A phenylalanine on a loop of the target, phosphinothricin N-acetyltransferase, marks out this binding site: consecutive residues of a nanobody's CDR3 gather around it, while the nanobody's framework and CDR2 rest against a nearby helix. All structures and binding effects described here come from computation, and none has been measured.

Target sequence: MPGTAEVQVRPGVEEDLKPLTDLYNHYVRETPITFDTEPFTPEERRPWLLSHPEDGPYRLRVATDAESQEILGYATSSPYRAKPAYATSVETTVYVAPGAGGRGIGSLLYASLFDALAAEDLHRAYAGIAQPNEASARLHARFGFRHVGTYREVGRKFGRYWDVAWYERPL

Starting nanobody: QLQLVESGGGLVQAGGSLRLSCTASGSVDSWGWFRQGPGKEREFVAVIFALTGKTYYVDSVKGRFTISRDNAKNTLYLQMNSLKSEDTAVYYCAAAVRGLLAYTYYWGKGTRVTVSS

Structure prediction before any mutation:
Amino acid sequence: MPGTAEVQVRPGVEEDLKPLTDLYNHYVRETPITFDTEPFTPEERRPWLLSHPEDGPYRLRVATDAESQEILGYATSSPYRAKPAYATSVETTVYVAPGAGGRGIGSLLYASLFDALAAEDLHRAYAGIAQPNEASARLHARFGFRHVGTYREVGRKFGRYWDVAWYERPL
Amino acid sequence: QLQLVESGGGLVQAGGSLRLSCTASGSVDSWGWFRQGPGKEREFVAVIFALTGKTYYVDSVKGRFTISRDNAKNTLYLQMNSLKSEDTAVYYCAAAVRGLLAYTYYWGKGTRVTVSS
Repeated sequence: MPGTAEVQVRPGVEEDLKPLTDLYNHYVRETPITFDTEPFTPEERRPWLLSHPEDGPYRLRVATDAESQEILGYATSSPYRAKPAYATSVETTVYVAPGAGGRGIGSLLYASLFDALAAEDLHRAYAGIAQPNEASARLHARFGFRHVGTYREVGRKFGRYWDVAWYERPL
Repeated sequence: QLQLVESGGGLVQAGGSLRLSCTASGSVDSWGWFRQGPGKEREFVAVIFALTGKTYYVDSVKGRFTISRDNAKNTLYLQMNSLKSEDTAVYYCAAAVRGLLAYTYYWGKGTRVTVSS
């Protein structure tokens, strides 16, 4: 990815558990982007980290500042549903650290994620995006996602209802 | 609302064994065991993922503890062998159920394991 020499993207590792938990908790407390409503301890998020091994269809990519090693964001693929018929479908997510916007972090993360997934036995990726979120919509369009539909007022957080727009792409 | 009910805790001598059970009232995406020792934060022990069947353990219990499940009984087990005094803790069954843009996490009330030296 041209123009991003100061940012590195790598697989997630054990040492990332606390900073990734802290990043996620920011979104839990401050945004409707996740419908989780209570922050987690790092140990509570350990199963989530373990669900993204280095190989296979369920991956974790982490973006870091090359000098400081600060976590700038992460992206995952996860099972769409637990039942076997869905095994070729994944849900993807991307989270950019507060203050790291405007550096192309989401694009670097998704480029790395979809490159890692290219050899896996997968057929479709899905993403749900709490609305409004124009930056996420542009990112997903850039990576070949198409809008499928919008669930109106499907979640409640902060005393109000939120829409979720669903996007899909081939893998 | 998913409910988790643990059983099988007790007092055991170092080197001994116990088997914990946890019955769930519904389907889960992953479930496992956490523990909380005296004066400590709750820590991860073991997990099994429903889709893949893969299991993971904290390093301090590898080779001694085995997580397993019986899908027909919707029950999770933790076989604890070669117990040590540092395994003394309240053991919690925990489960994650995937929802829209979130995982909902459920916890049992816990079962106490005391390992005497």

Numbering runs sequentially along each chain rather than by an antibody scheme. That phenylalanine is target F35, touched at the start by binder L100, L101 and A102. The helical patch, from target E43 to S51, meets binder F34, F44, F49, Y56 and W107. Each candidate makes one swap in the current lead, initially the starting nanobody, and is compared with it.

The A96G swap leaves predicted affinity about the same. Near the base of CDR3, neither alanine nor glycine keeps a steady hold on the target. Elsewhere, the backbone of binder Y103 gains a hydrogen bond to target D36, while binder R98 loses its salt bridge with target E91, changes that may offset each other. Alanine stays.

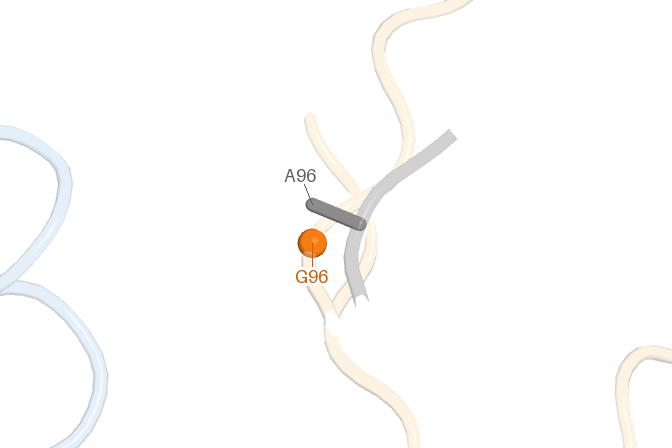
A96G, with the old side chain gray and the new residue orange; target residues, blue in close-ups, are too distant to appear here. Only one of the repeated predictions is pictured each time, with dashes for its possible hydrogen bonds; the description keeps to bonds found in a majority of the models.

L101F, in CDR3, is predicted to diminish binding. The leucine lies against target F35, G128, A130 and V164, and its backbone hydrogen-bonds to target T34 and F35. With phenylalanine, the model finds no reliable placement for the nanobody, so the new contacts are unknown. A rigid ring may be too bulky for this space.

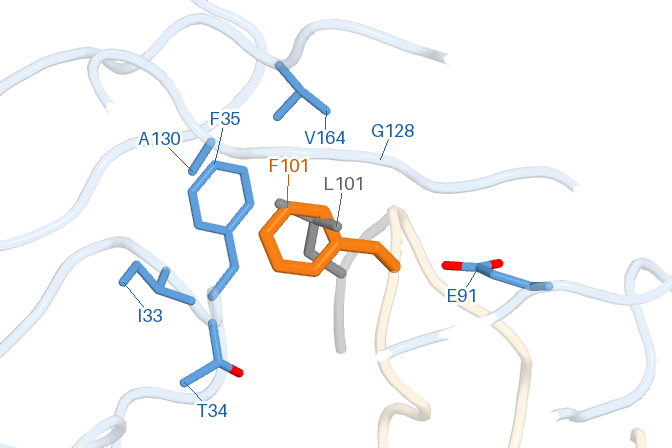
L101F among target I33, T34, F35, E91, G128, A130 and V164.

With L101T, predicted affinity decreases sharply. Again the modelled complex is too uncertain to interpret. Threonine is shorter than leucine and carries a hydroxyl, so it probably cannot supply the same nonpolar packing between target F35 and the strand residues. The current lead keeps L101.

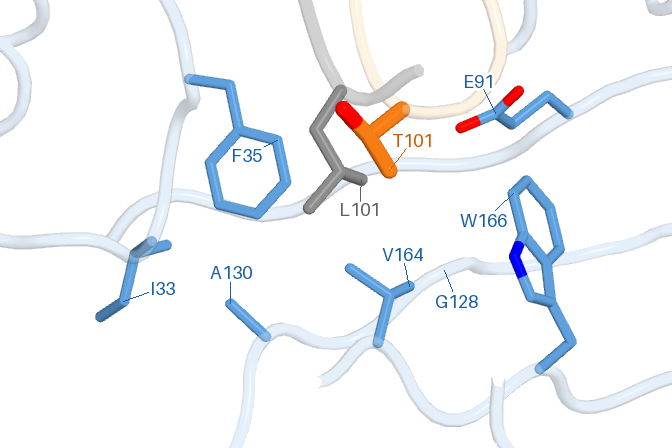
L101T shown with target F35, G128, A130, V164 and W166.

The candidate carrying L51E is less likely to bind, by the model. This CDR2 leucine touches target Y58, P79 and A82, whereas the glutamate version yields no trustworthy arrangement. A plausible cause is the cost of putting a charge against these largely nonpolar side chains. The swap is dropped.

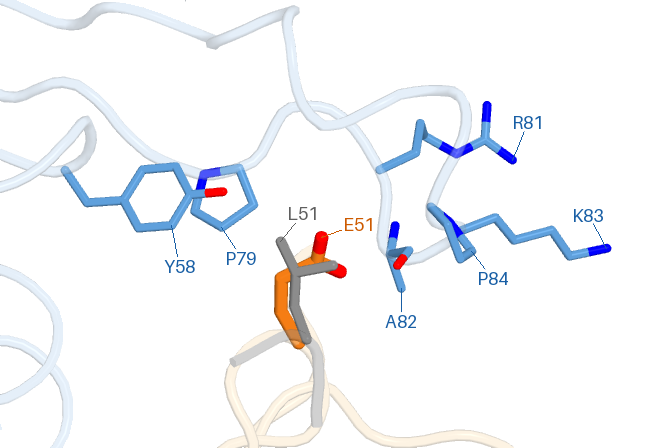
L51E beside target Y58, P79, R81, A82, K83 and P84.

Y105I is predicted to boost binding greatly. Late in CDR3, tyrosine rests on target F40; isoleucine keeps that contact and also reaches target E44 in the helix. The backbone of binder Y103 gains a hydrogen bond to target D36 as well, although that bond brought no net benefit with A96G. The compact, branched side chain may let the loop seat more closely. This candidate becomes the current lead.

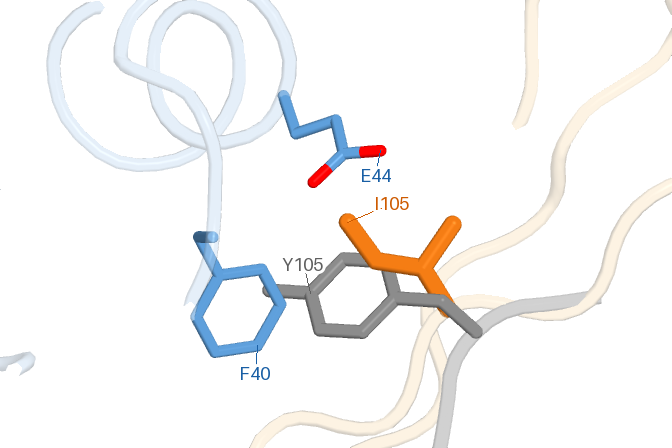
Y105I next to target F40 and E44.

L101H makes the nanobody far less likely to bind, by the model. Histidine preserves the backbone pairing with target F35 and still touches target T34, F35 and V164. However, it trades the hydrogen bond to T34 for one to the backbone of target I33 and loses the packing on target G128 and A130. Binder L100 also parts from target V164. A polar ring seems a poor substitute for leucine against these strands, and it is not adopted.

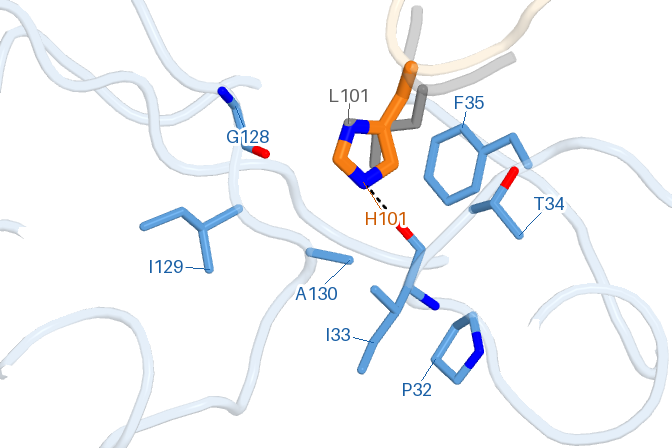
L101H with target P32 to F35 and G128 to A130.

Predicted affinity increases with L100I. Leucine at this CDR3 position contacts target F35, V154, V164 and W166, and isoleucine retains them all while adding target Y151. Because the two side chains are the same size, the gain probably reflects shape, with branching nearer the backbone better matching this aromatic and aliphatic surface. The swap joins Y105I in the current lead.

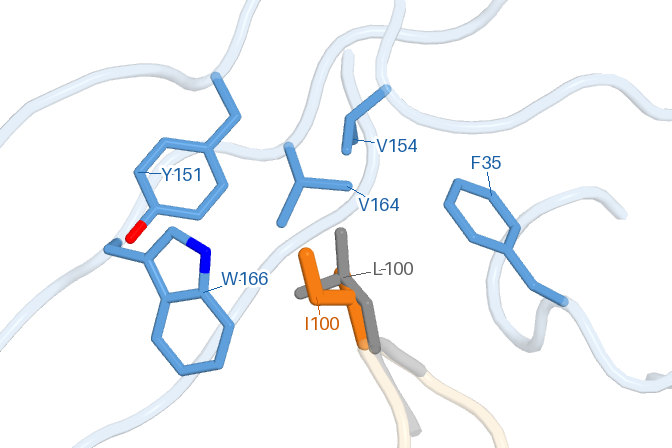
L100I against target F35, Y151, V154, V164 and W166.

V28Y, in CDR1, is predicted to boost binding. Valine and tyrosine alike only graze target A82, and the other change is that binder L51 loses contact with target Y58. The contacts therefore do not explain the improvement. The swap is carried forward with the earlier two.

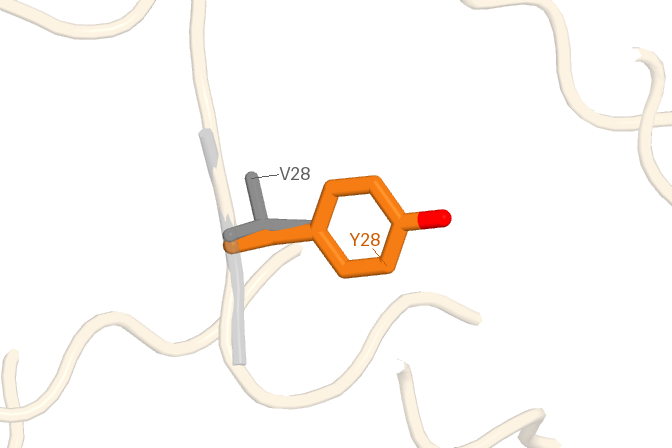
V28Y, with no target residue near enough to be drawn.

For Y103L, predicted affinity is essentially unchanged. Either residue at this CDR3 position leans on target W48 and hydrogen-bonds through its backbone to target D36, which suggests that neither the aromatic ring nor its hydroxyl is needed. The current lead keeps tyrosine.

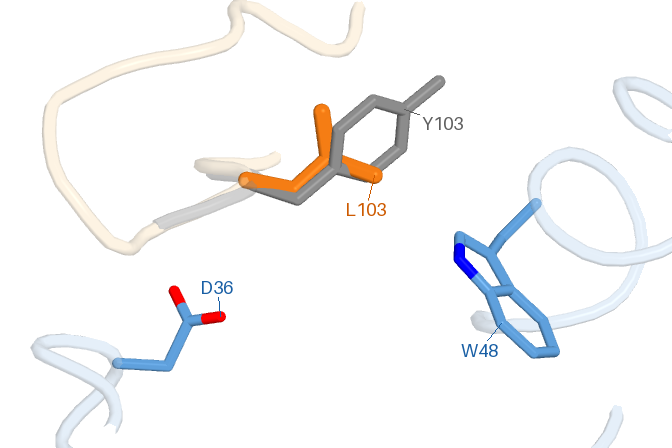
Y103L alongside target D36 and W48.

The R98K candidate is about as likely to bind as the current lead, by the model. Arginine at this CDR3 position now hydrogen-bonds to target S78. Lysine instead bonds to the backbone of target P79 and Y80 and forms a salt bridge with target E91. Such polar contacts may only repay the cost of displacing water, and arginine remains.

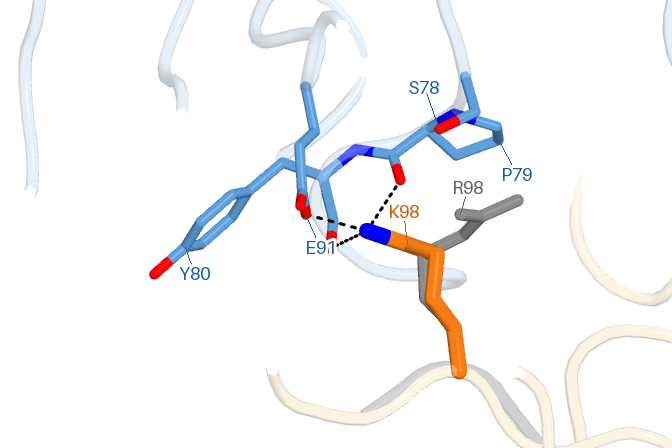
R98K near target S78, P79, Y80 and E91.

Y103G has no appreciable effect on predicted binding. Removing the side chain gives up the contact with target W48, but the hydrogen bond to target D36 survives because it comes from the binder's main chain. Packing on W48 thus appears to contribute little. Glycine is not carried forward.

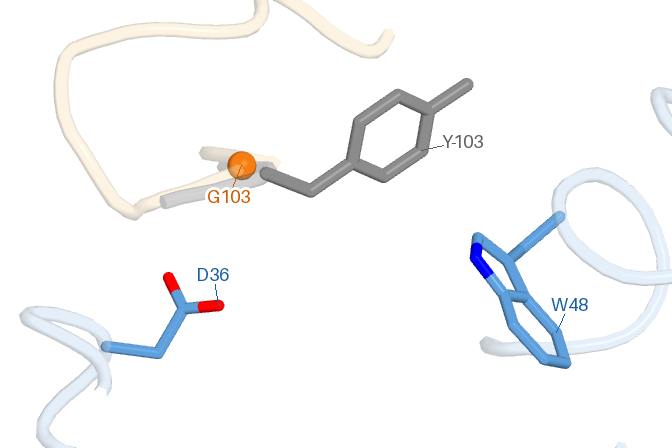
Y103G shown with target D36 and W48.

Predicted affinity decreases with F49H. The CDR2 phenylalanine covers target P47, L50 and S51 on the helix, and histidine keeps P47 and S51 but loses L50. Binder F34 picks up target E43, and binder Y56 gains a hydrogen bond to the backbone of target L50, without making up the deficit. The larger, less polar ring probably suits this surface better, so F49 stays.

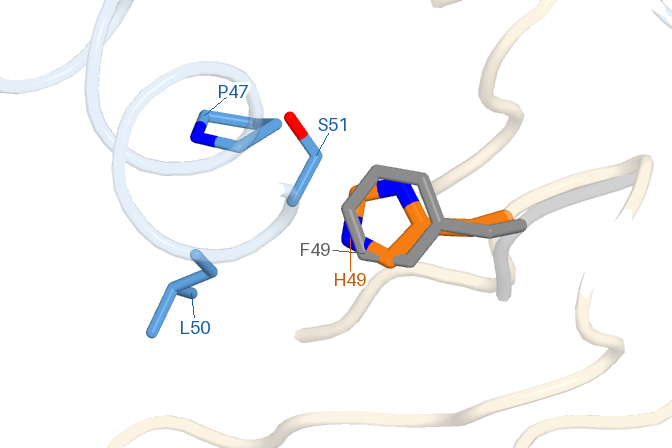
F49H facing target P47, L50 and S51.

With R98L, predicted affinity holds roughly steady. Leucine cannot make arginine's hydrogen bond to target S78 and merely brushes S78 and P79. Meanwhile, binder Y103 gains contacts with target F40 and R45 and a hydrogen bond to the backbone of target W48. These may compensate, or the charge at binder position 98 may simply matter little. The current lead is unchanged.

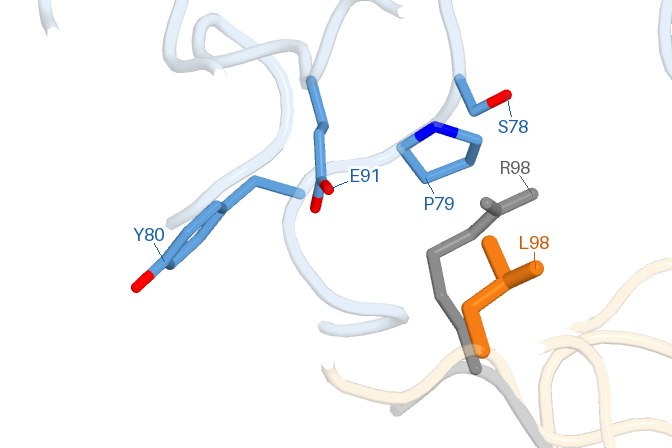
R98L beside target S78, P79, Y80 and E91.

K54S is predicted neither to boost nor to diminish binding noticeably. Neither lysine nor serine at this CDR2 position engages the target consistently, which may be why the loss of length and charge is tolerated. Binder Y103 gains a contact with target F40, to no evident advantage. Lysine is retained.

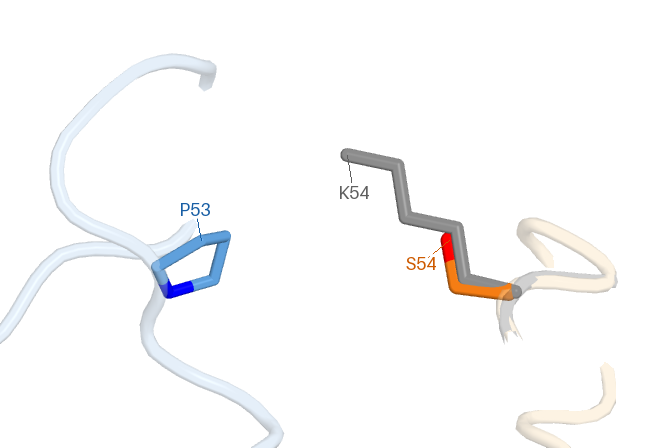
K54S with target P53.

Y103K leaves the modelled likelihood of binding much as it was. Lysine loses the contact with target W48 and keeps the backbone hydrogen bond to target D36. Tyrosine, leucine, glycine and lysine all share that bond and fare similarly, pointing to a position where side-chain identity counts for little. The swap is not kept.

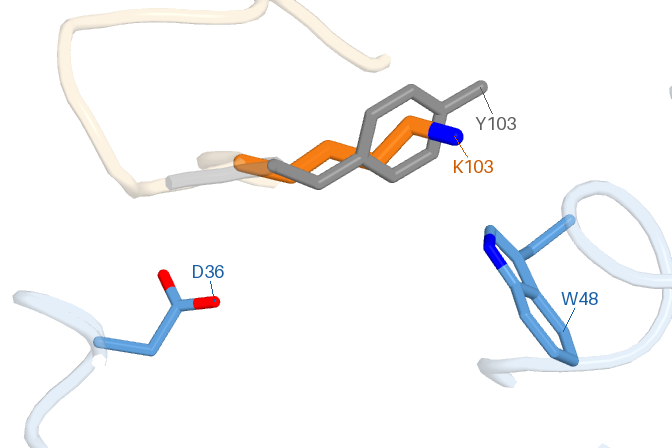
Y103K next to target D36 and W48.

The best design overall combines V28Y, L100I and Y105I. Its predicted affinity is much higher than that of the starting nanobody, and its interface is modelled with confidence.

Final nanobody: QLQLVESGGGLVQAGGSLRLSCTASGSYDSWGWFRQGPGKEREFVAVIFALTGKTYYVDSVKGRFTISRDNAKNTLYLQMNSLKSEDTAVYYCAAAVRGILAYTIYWGKGTRVTVSS

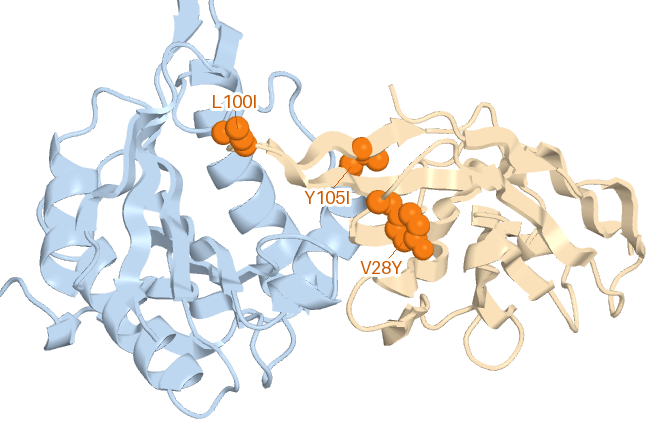
The whole final complex, with the target pale blue, the binder pale orange and the side chains from V28Y, L100I and Y105I as orange spheres.

Against this target, the predictions favor aliphatic side chains of particular shapes in CDR3. Leucine is preferred at binder position 101, where it pairs its backbone with target F35 and reaches target G128, A130 and V164. Isoleucine is preferred at binder position 100, against target F35, Y151, V154, V164 and W166, and at binder position 105, spanning target F40 and E44. Tyrosine is favored over valine at binder position 28, for reasons the contacts leave open.

In CDR2, the predictions favor nonpolar residues, with binder F49 on the target helix and binder L51 against target P79, A82 and K83. Binder F34, F44, Y56 and W107 also line the helix, and binder R42 forms a salt bridge with target E44, but no swap tests their importance. Binder positions 54, 96, 98 and 103 tolerate the alternatives tried, and extra hydrogen bonds or salt bridges do not by themselves signal higher predicted affinity. The choices to avoid are glutamate at binder position 51, histidine at 49, and phenylalanine or, above all, polar threonine or histidine at 101.